# Substitutions in a minibinder against a PIN domain-containing protein

The binder covered a mostly helical surface on a PIN domain-containing protein from the Terrabacteria group, where hydrophobic side chains lay among numerous glutamates.

Target sequence: MKILIDTNVVIDLISEREPFVEEAVRLFQKIEQGNLEGYIAATTITNIFYIIRKIEGRAVALEAIKQLLSGLRLCSVDRQTIETALSFDLIDFEDGIQLACATLSQLDGIVTRDREDFLNSPLPVYSPTELLNQLE

Starting sequence of the 63-residue minibinder: MGWVNLMLLRIFYAKMLKRVGKHGELFERKFKKLEERIKKIEDSEEAFKVAREFYEKLLKEIQ

Predicted structure:
């Protein structure tokens, strides 16, 4: 099962955001165990850097990126990705890029806490809790 | 020990190194003990809780 991980779920893990961090840890453990293949958009890397740099500093941001790349797969973002993202017309353009990555890479869905940000998605959209329950 | 536990330890180390300031030598000694404890824990949720308790305890000691 190939799942794109929303930037906010990655931030929950890195920033240890309560009450969401424990489910993020469980989700990433399922990826480690081979129950999921976890993907992130290449733009998630830049978002992680700037968000985490502001909160925790440059060194933490770079270390987080290194660790994420050791366990997650990366979707490229090229011209076709951007044009596809524009066609979705989502309120948040960065969510459009993530959806485009998942669609063009033929992933099985997206995991996010913010299901409403992906309304009308052509792919299944899971909360972390829903996805974890299906892996039981 | 899996890569999730290693990832959490490395990110945690980077966060703490910034915050301990002049207490770096104390932190390094205590972190080495934490690392050895975490290596024996299979469950990532348990490992996360152990690391969080270490963090809170250390910050209280250096105030």
């Amino acid at each position: 099962m190939k799942i794109l991980i929303d930037t906010n779920v990655v931030i929950d893990l890195i920033s240890e955001r309560e009450p969401f961090v424990e489910e993020a840890v469980r989700l990433f453990q399922k990826i480690e165990q081979g129950n999921l293949e976890g993907y992130i958009a290449a733009t998630t890397i830049t978002n992680i850097f700037y968000i985490i740099r502001k909160i925790e500093g440059r060194a933490v941001a770079l270390e987080a990126i290194k660790q994420l790349l050791s366990g997650l797969r990366l979707c490229s973002v090229d011209r076709q990705t951007i044009e596809t993202a524009l066609s979705f017309d989502l309120i948040d353009f960065e969510d459009g890029i993530q959806l485009a990555c998942a669609t063009l890479s033929q992933l099985d869905g997206i995991v996010t806490r913010d299901r409403e940000d992906f309304l009308n998605s052509p792919l299944p959209v899971y909360s972390p809790t829903e996805l974890l329950n299906q892996l039981e | 020990m899996g890569w999730v536990n290693l990832m959490l330890l490395r990110i945690f180390y980077a966060k703490m190194l910034k915050r301990v300031g002049k207490h770096g030598e104390l932190f390094e000694r205590k972190f080495k003990k934490l690392e050895e404890r975490i290596k024996k824990i299979e469950d990532s949720e348990e490992a996360f809780k152990v690391a969080r308790e270490f963090y809170e305890k250390l910050l209280k000691e250096i105030q």

All structures and outcomes here were computed, and no affinity was measured. In the starting model, binder helix 1 ran from target F28 and E32 to V60 and E56, while helix 3 lay along the target segment from E16 to Q29. Each step was made from the best design so far and compared with it.

## Helix 1 and the positions around the interface

Step 1 combined A14E and K15Q in helix 1, and the predicted effect was negative. Binder A14 had rested on target V60, while K15 had formed a salt bridge with target E16, hydrogen-bonded to the I14 backbone and contacted E56 and V60. The variant could not be placed reliably on the target. Both substitutions made the binder more negative beside an acidic surface, a plausible penalty.

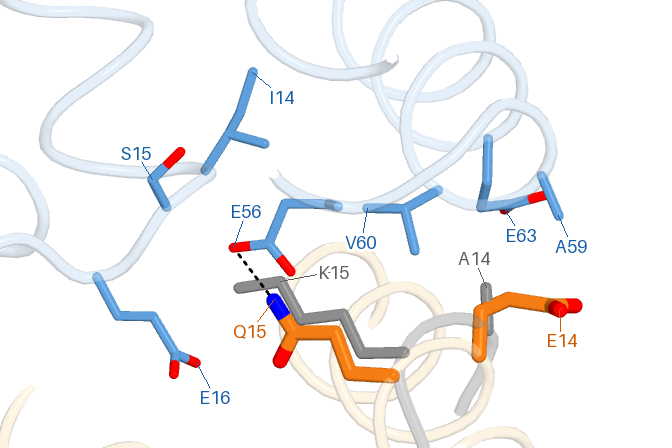
A14E and K15Q near target I14, E16, E56 and V60, with old side chains gray, new ones orange and target residues blue. Dashes in these pictures mark polar contacts in a single prediction; a bond that most other predictions lack is treated as absent in the text.

Step 2, pairing F27L in helix 2 with E42D in a loop, was expected to reduce affinity. Binder F27 had made no lasting target contact, and E42 had only grazed target Q29. The variant's binding position was uncertain, and these sparse contacts did not explain the result.

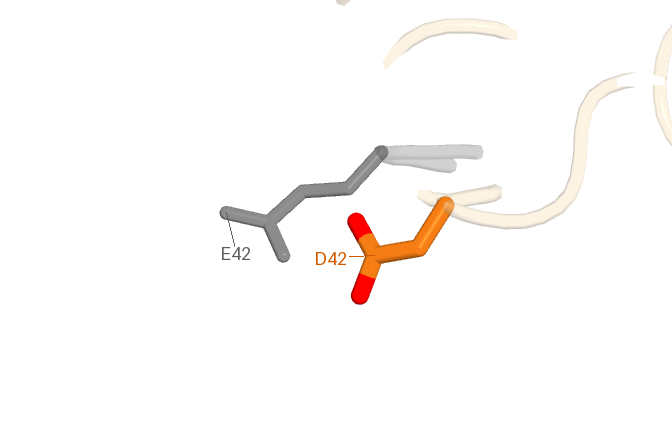
E42D, with no target residue near enough to be drawn.

In step 3, K15N alone had a negative predicted effect. No dependable complex emerged. Being short and neutral, asparagine probably could not replace lysine's links to target E16 and the I14 backbone.

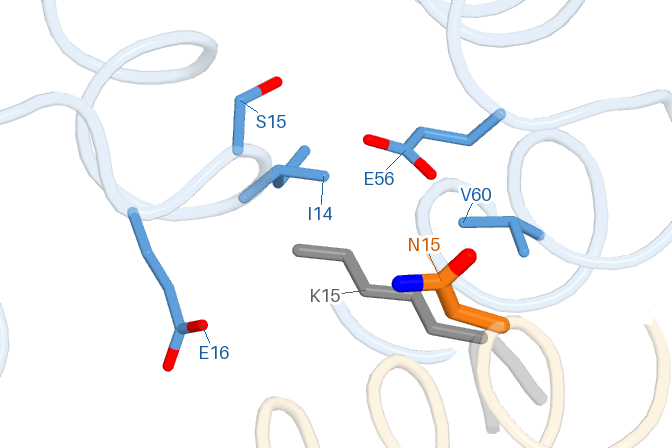
K15N beside target I14, E16, E56 and V60.

Step 4 introduced G2R just before helix 1 and was expected to reduce affinity. The glycine had brushed target E32, but the arginine variant had no well-defined placement. A nearby glutamate was apparently not enough to make a positive charge useful.

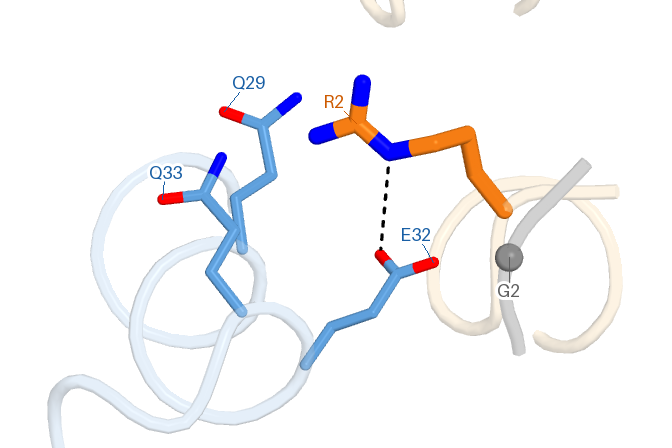
G2R near target Q29, E32 and Q33.

Step 5 joined K18R in helix 1 with K49R in helix 3, and the predicted effect was strongly positive. Binder R18 kept the lysine's hydrogen bond to the target E56 backbone and also packed against that residue. R49 lightly touched target E22, whereas K49 had lacked a steady partner. Arginine's broad guanidinium group may have suited these acidic sites, although neither substitution was tested alone. Both were carried forward.

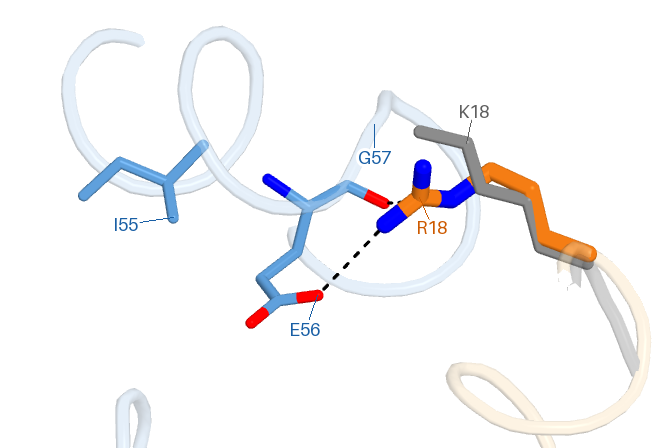
K18R beside target I55, E56 and G57.

## The contacts at target Q29 and Q67

S44A in helix 3, step 6, was expected to reduce affinity substantially. Binder S44 had hydrogen-bonded to target Q29 through both its backbone and its side chain. Alanine still packed there but made neither bond, suggesting that the small hydroxyl-bearing residue anchored this end of the helix.

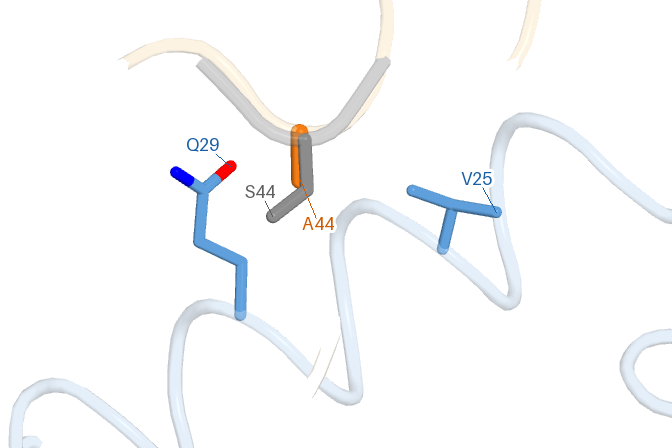
S44A near target V25 and Q29.

Step 7 tested E42D by itself, with a negative predicted effect. The backbone hydrogen bond to target Q29 survived, but binder W3 lost its hydrogen bonds to target S70 and the Q67 backbone, along with its contact with L72. The shorter loop side chain may have shifted how the binder sat.

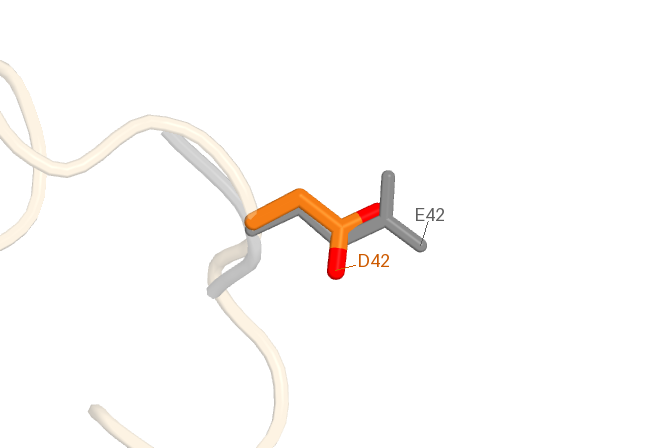
E42D, shown without target residues because none lay close enough.

For R10N in helix 1, step 8, the predicted effect was negative. Arginine had lain against target E63 and Q67, which asparagine scarcely reached. Binder I11 gained a contact with target I14, but W3 lost its hydrogen bonds to target Q67 and S70, and M7 left target F28. A long side chain here probably helped seat the helix.

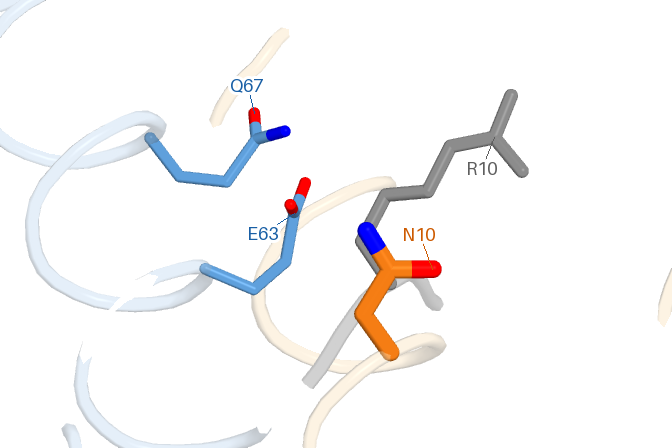
R10N opposite target E63 and Q67.

## The C-terminal part of helix 3

Step 9, Y55R, was expected to enhance affinity. Tyrosine had made no stable target contact, whereas arginine formed a salt bridge with target E16, the likely source of the gain. Helix 1 also rearranged its packing, with binder W3 and M7 reaching target L68 and M7 leaving target L13 and F28. Y55R was retained.

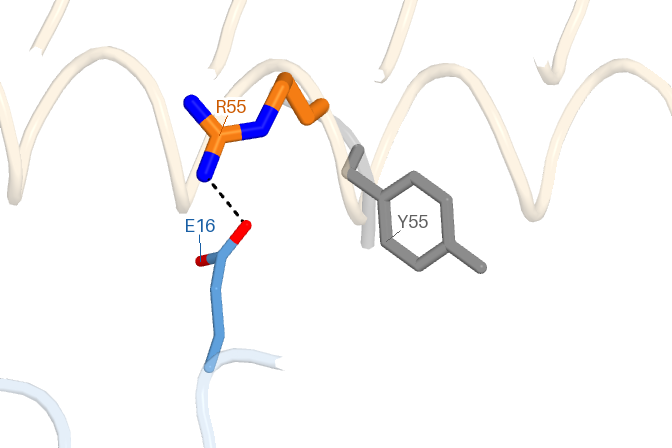
Y55R beside target E16.

In step 10, R55I had a strongly negative predicted effect. Isoleucine could not form the salt bridge to target E16, and the complex was no longer reliably modelled. Since tyrosine had supported a defined complex without that bridge, lost charge was probably only part of the explanation.

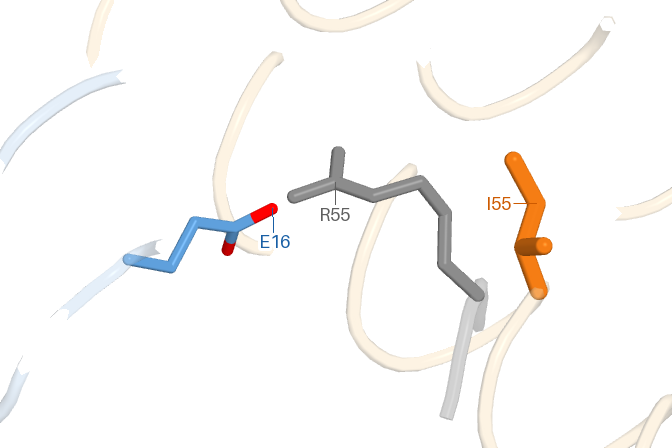
R55I near target E16, with the variant laid onto the earlier design's pose.

A51I, in step 11, was expected to enhance affinity greatly. Neither residue contacted the target steadily. Elsewhere, binder V4 regained target E32 and M7 regained target L13 and F28, while the contacts with target L68 and that of binder I11 with target I14 lapsed. The larger hydrophobic residue may have acted indirectly, through packing within the binder. This variant became the best design so far.

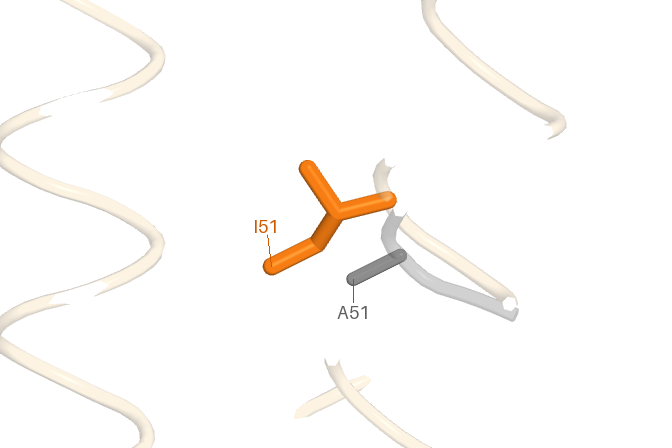
A51I, with no target residue within drawing range.

## The target surface from V21 to E32

Step 12 combined W3D in helix 1 with R52Y in helix 3, and the predicted effect was strongly negative. Besides its hydrogen bonds, binder W3 had packed against target F28, I31, E32, G71 and L72, while R52 had formed a salt bridge with target E18. The variant found no reliable binding position. Losing the aromatic ring, the charge pair or both could have been responsible.

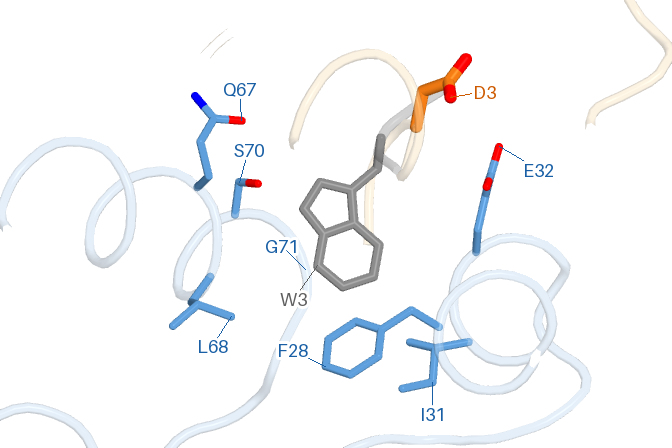
W3D among target F28, I31, E32, Q67, S70 and G71.

Step 13, S44F, was expected to reduce affinity sharply. Phenylalanine lay against target V25 and gave up serine's hydrogen bonds to Q29, while binder K15 lost its salt bridge with target E16. Together with S44A, this suggested that hydrogen bonding mattered more here than hydrophobic surface.

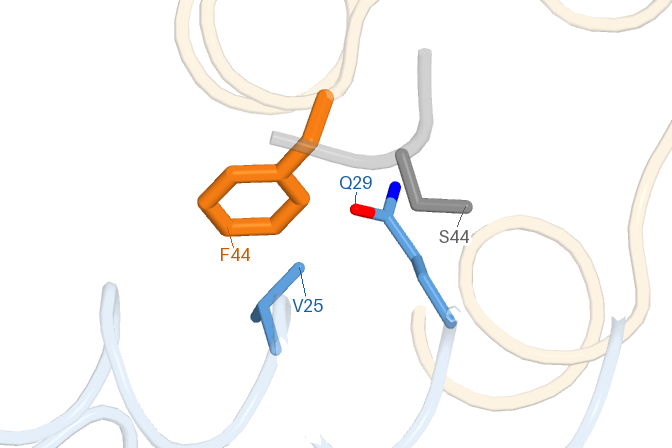
S44F beside target V25 and Q29.

The predicted effect of V4M in helix 1, step 14, was negative. Methionine kept target F28 and E32, left Q29 and reached L13 and V25. Binder M7 and L8 lost their respective contacts with those last residues, and S44 lost a hydrogen bond to target Q29. The longer side chain seemed to displace its neighbours.

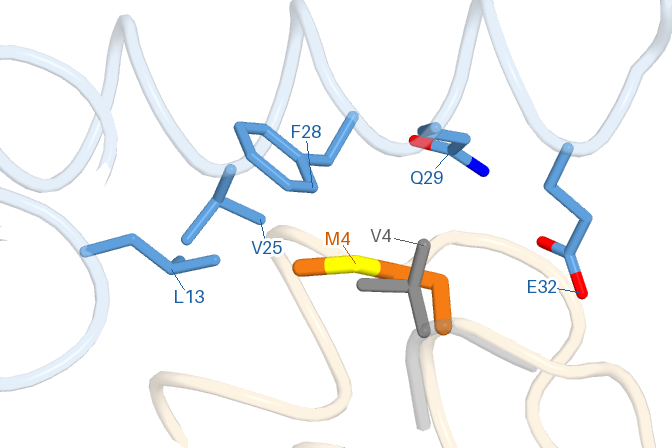
V4M among target L13, V25, F28, Q29 and E32.

Together, W3H and R10N in step 15 were expected to reduce affinity. Histidine kept hydrogen bonds to target E32 and S70, but lost the one to Q67 and the packing against F28, I31 and L72. Binder N10, like the arginine, contacted target E63 and Q67. The smaller ring probably filled the site less well, but R10N had been unfavorable alone, so histidine's share was unclear.

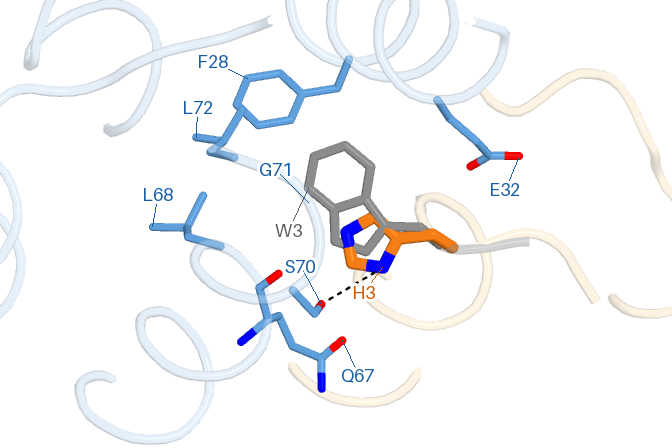
W3H near target F28, E32, Q67, S70, G71 and L72.

Step 16 paired A14V in helix 1 with F48L in helix 3, and the predicted effect was roughly neutral. Valine added target A59 and E63 to alanine's contact with V60. Leucine kept only target V21, whereas phenylalanine had also covered E16, E22 and V25. A gain may have offset a loss, or both may have mattered little. Neither was kept.

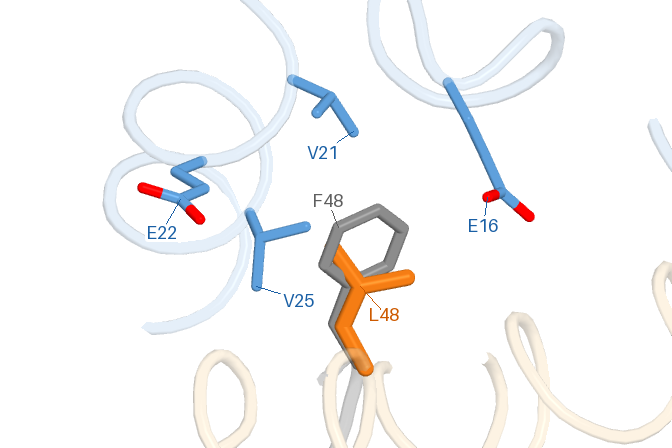
F48L near target E16, V21, E22 and V25.

## The whole interface

The best design overall carried K18R, K49R, A51I and Y55R, which together were expected to enhance affinity greatly over the start. Its interface was modelled with confidence.

Final sequence: MGWVNLMLLRIFYAKMLRRVGKHGELFERKFKKLEERIKKIEDSEEAFRVIREFREKLLKEIQ

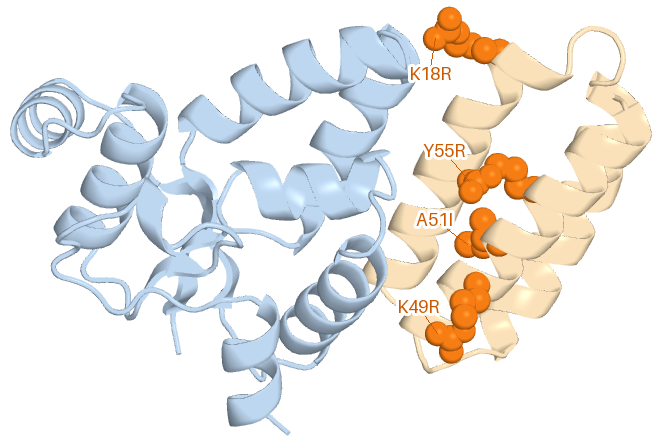
The final complex, with the target pale blue, the binder pale orange and side chains differing from the start as orange spheres.

The predictions favored a binder that combined hydrophobic packing with positive charges facing the target's glutamates. On helix 1, this meant tryptophan at position 3 and a compact valine at 4 against target F28, a long arginine at 10 along target E63 and Q67, and lysine at 15 beside target E16. Arginines at 18 and 49 were favored as a pair, meeting target E56 and E22, while those at 52 and 55 formed salt bridges with target E18 and E16. Binder E42 and S44 supplied hydrogen bonds to target Q29, and isoleucine was preferred to alanine at 51 despite having no steady target contact.

The predictions disfavored nonpolar replacements for binder S44, shorter side chains at 10 and 42, neutral ones at 15 and 55, methionine at 4 and arginine at 2. Replacing W3 or R52 was also unfavorable, though tested only alongside another substitution.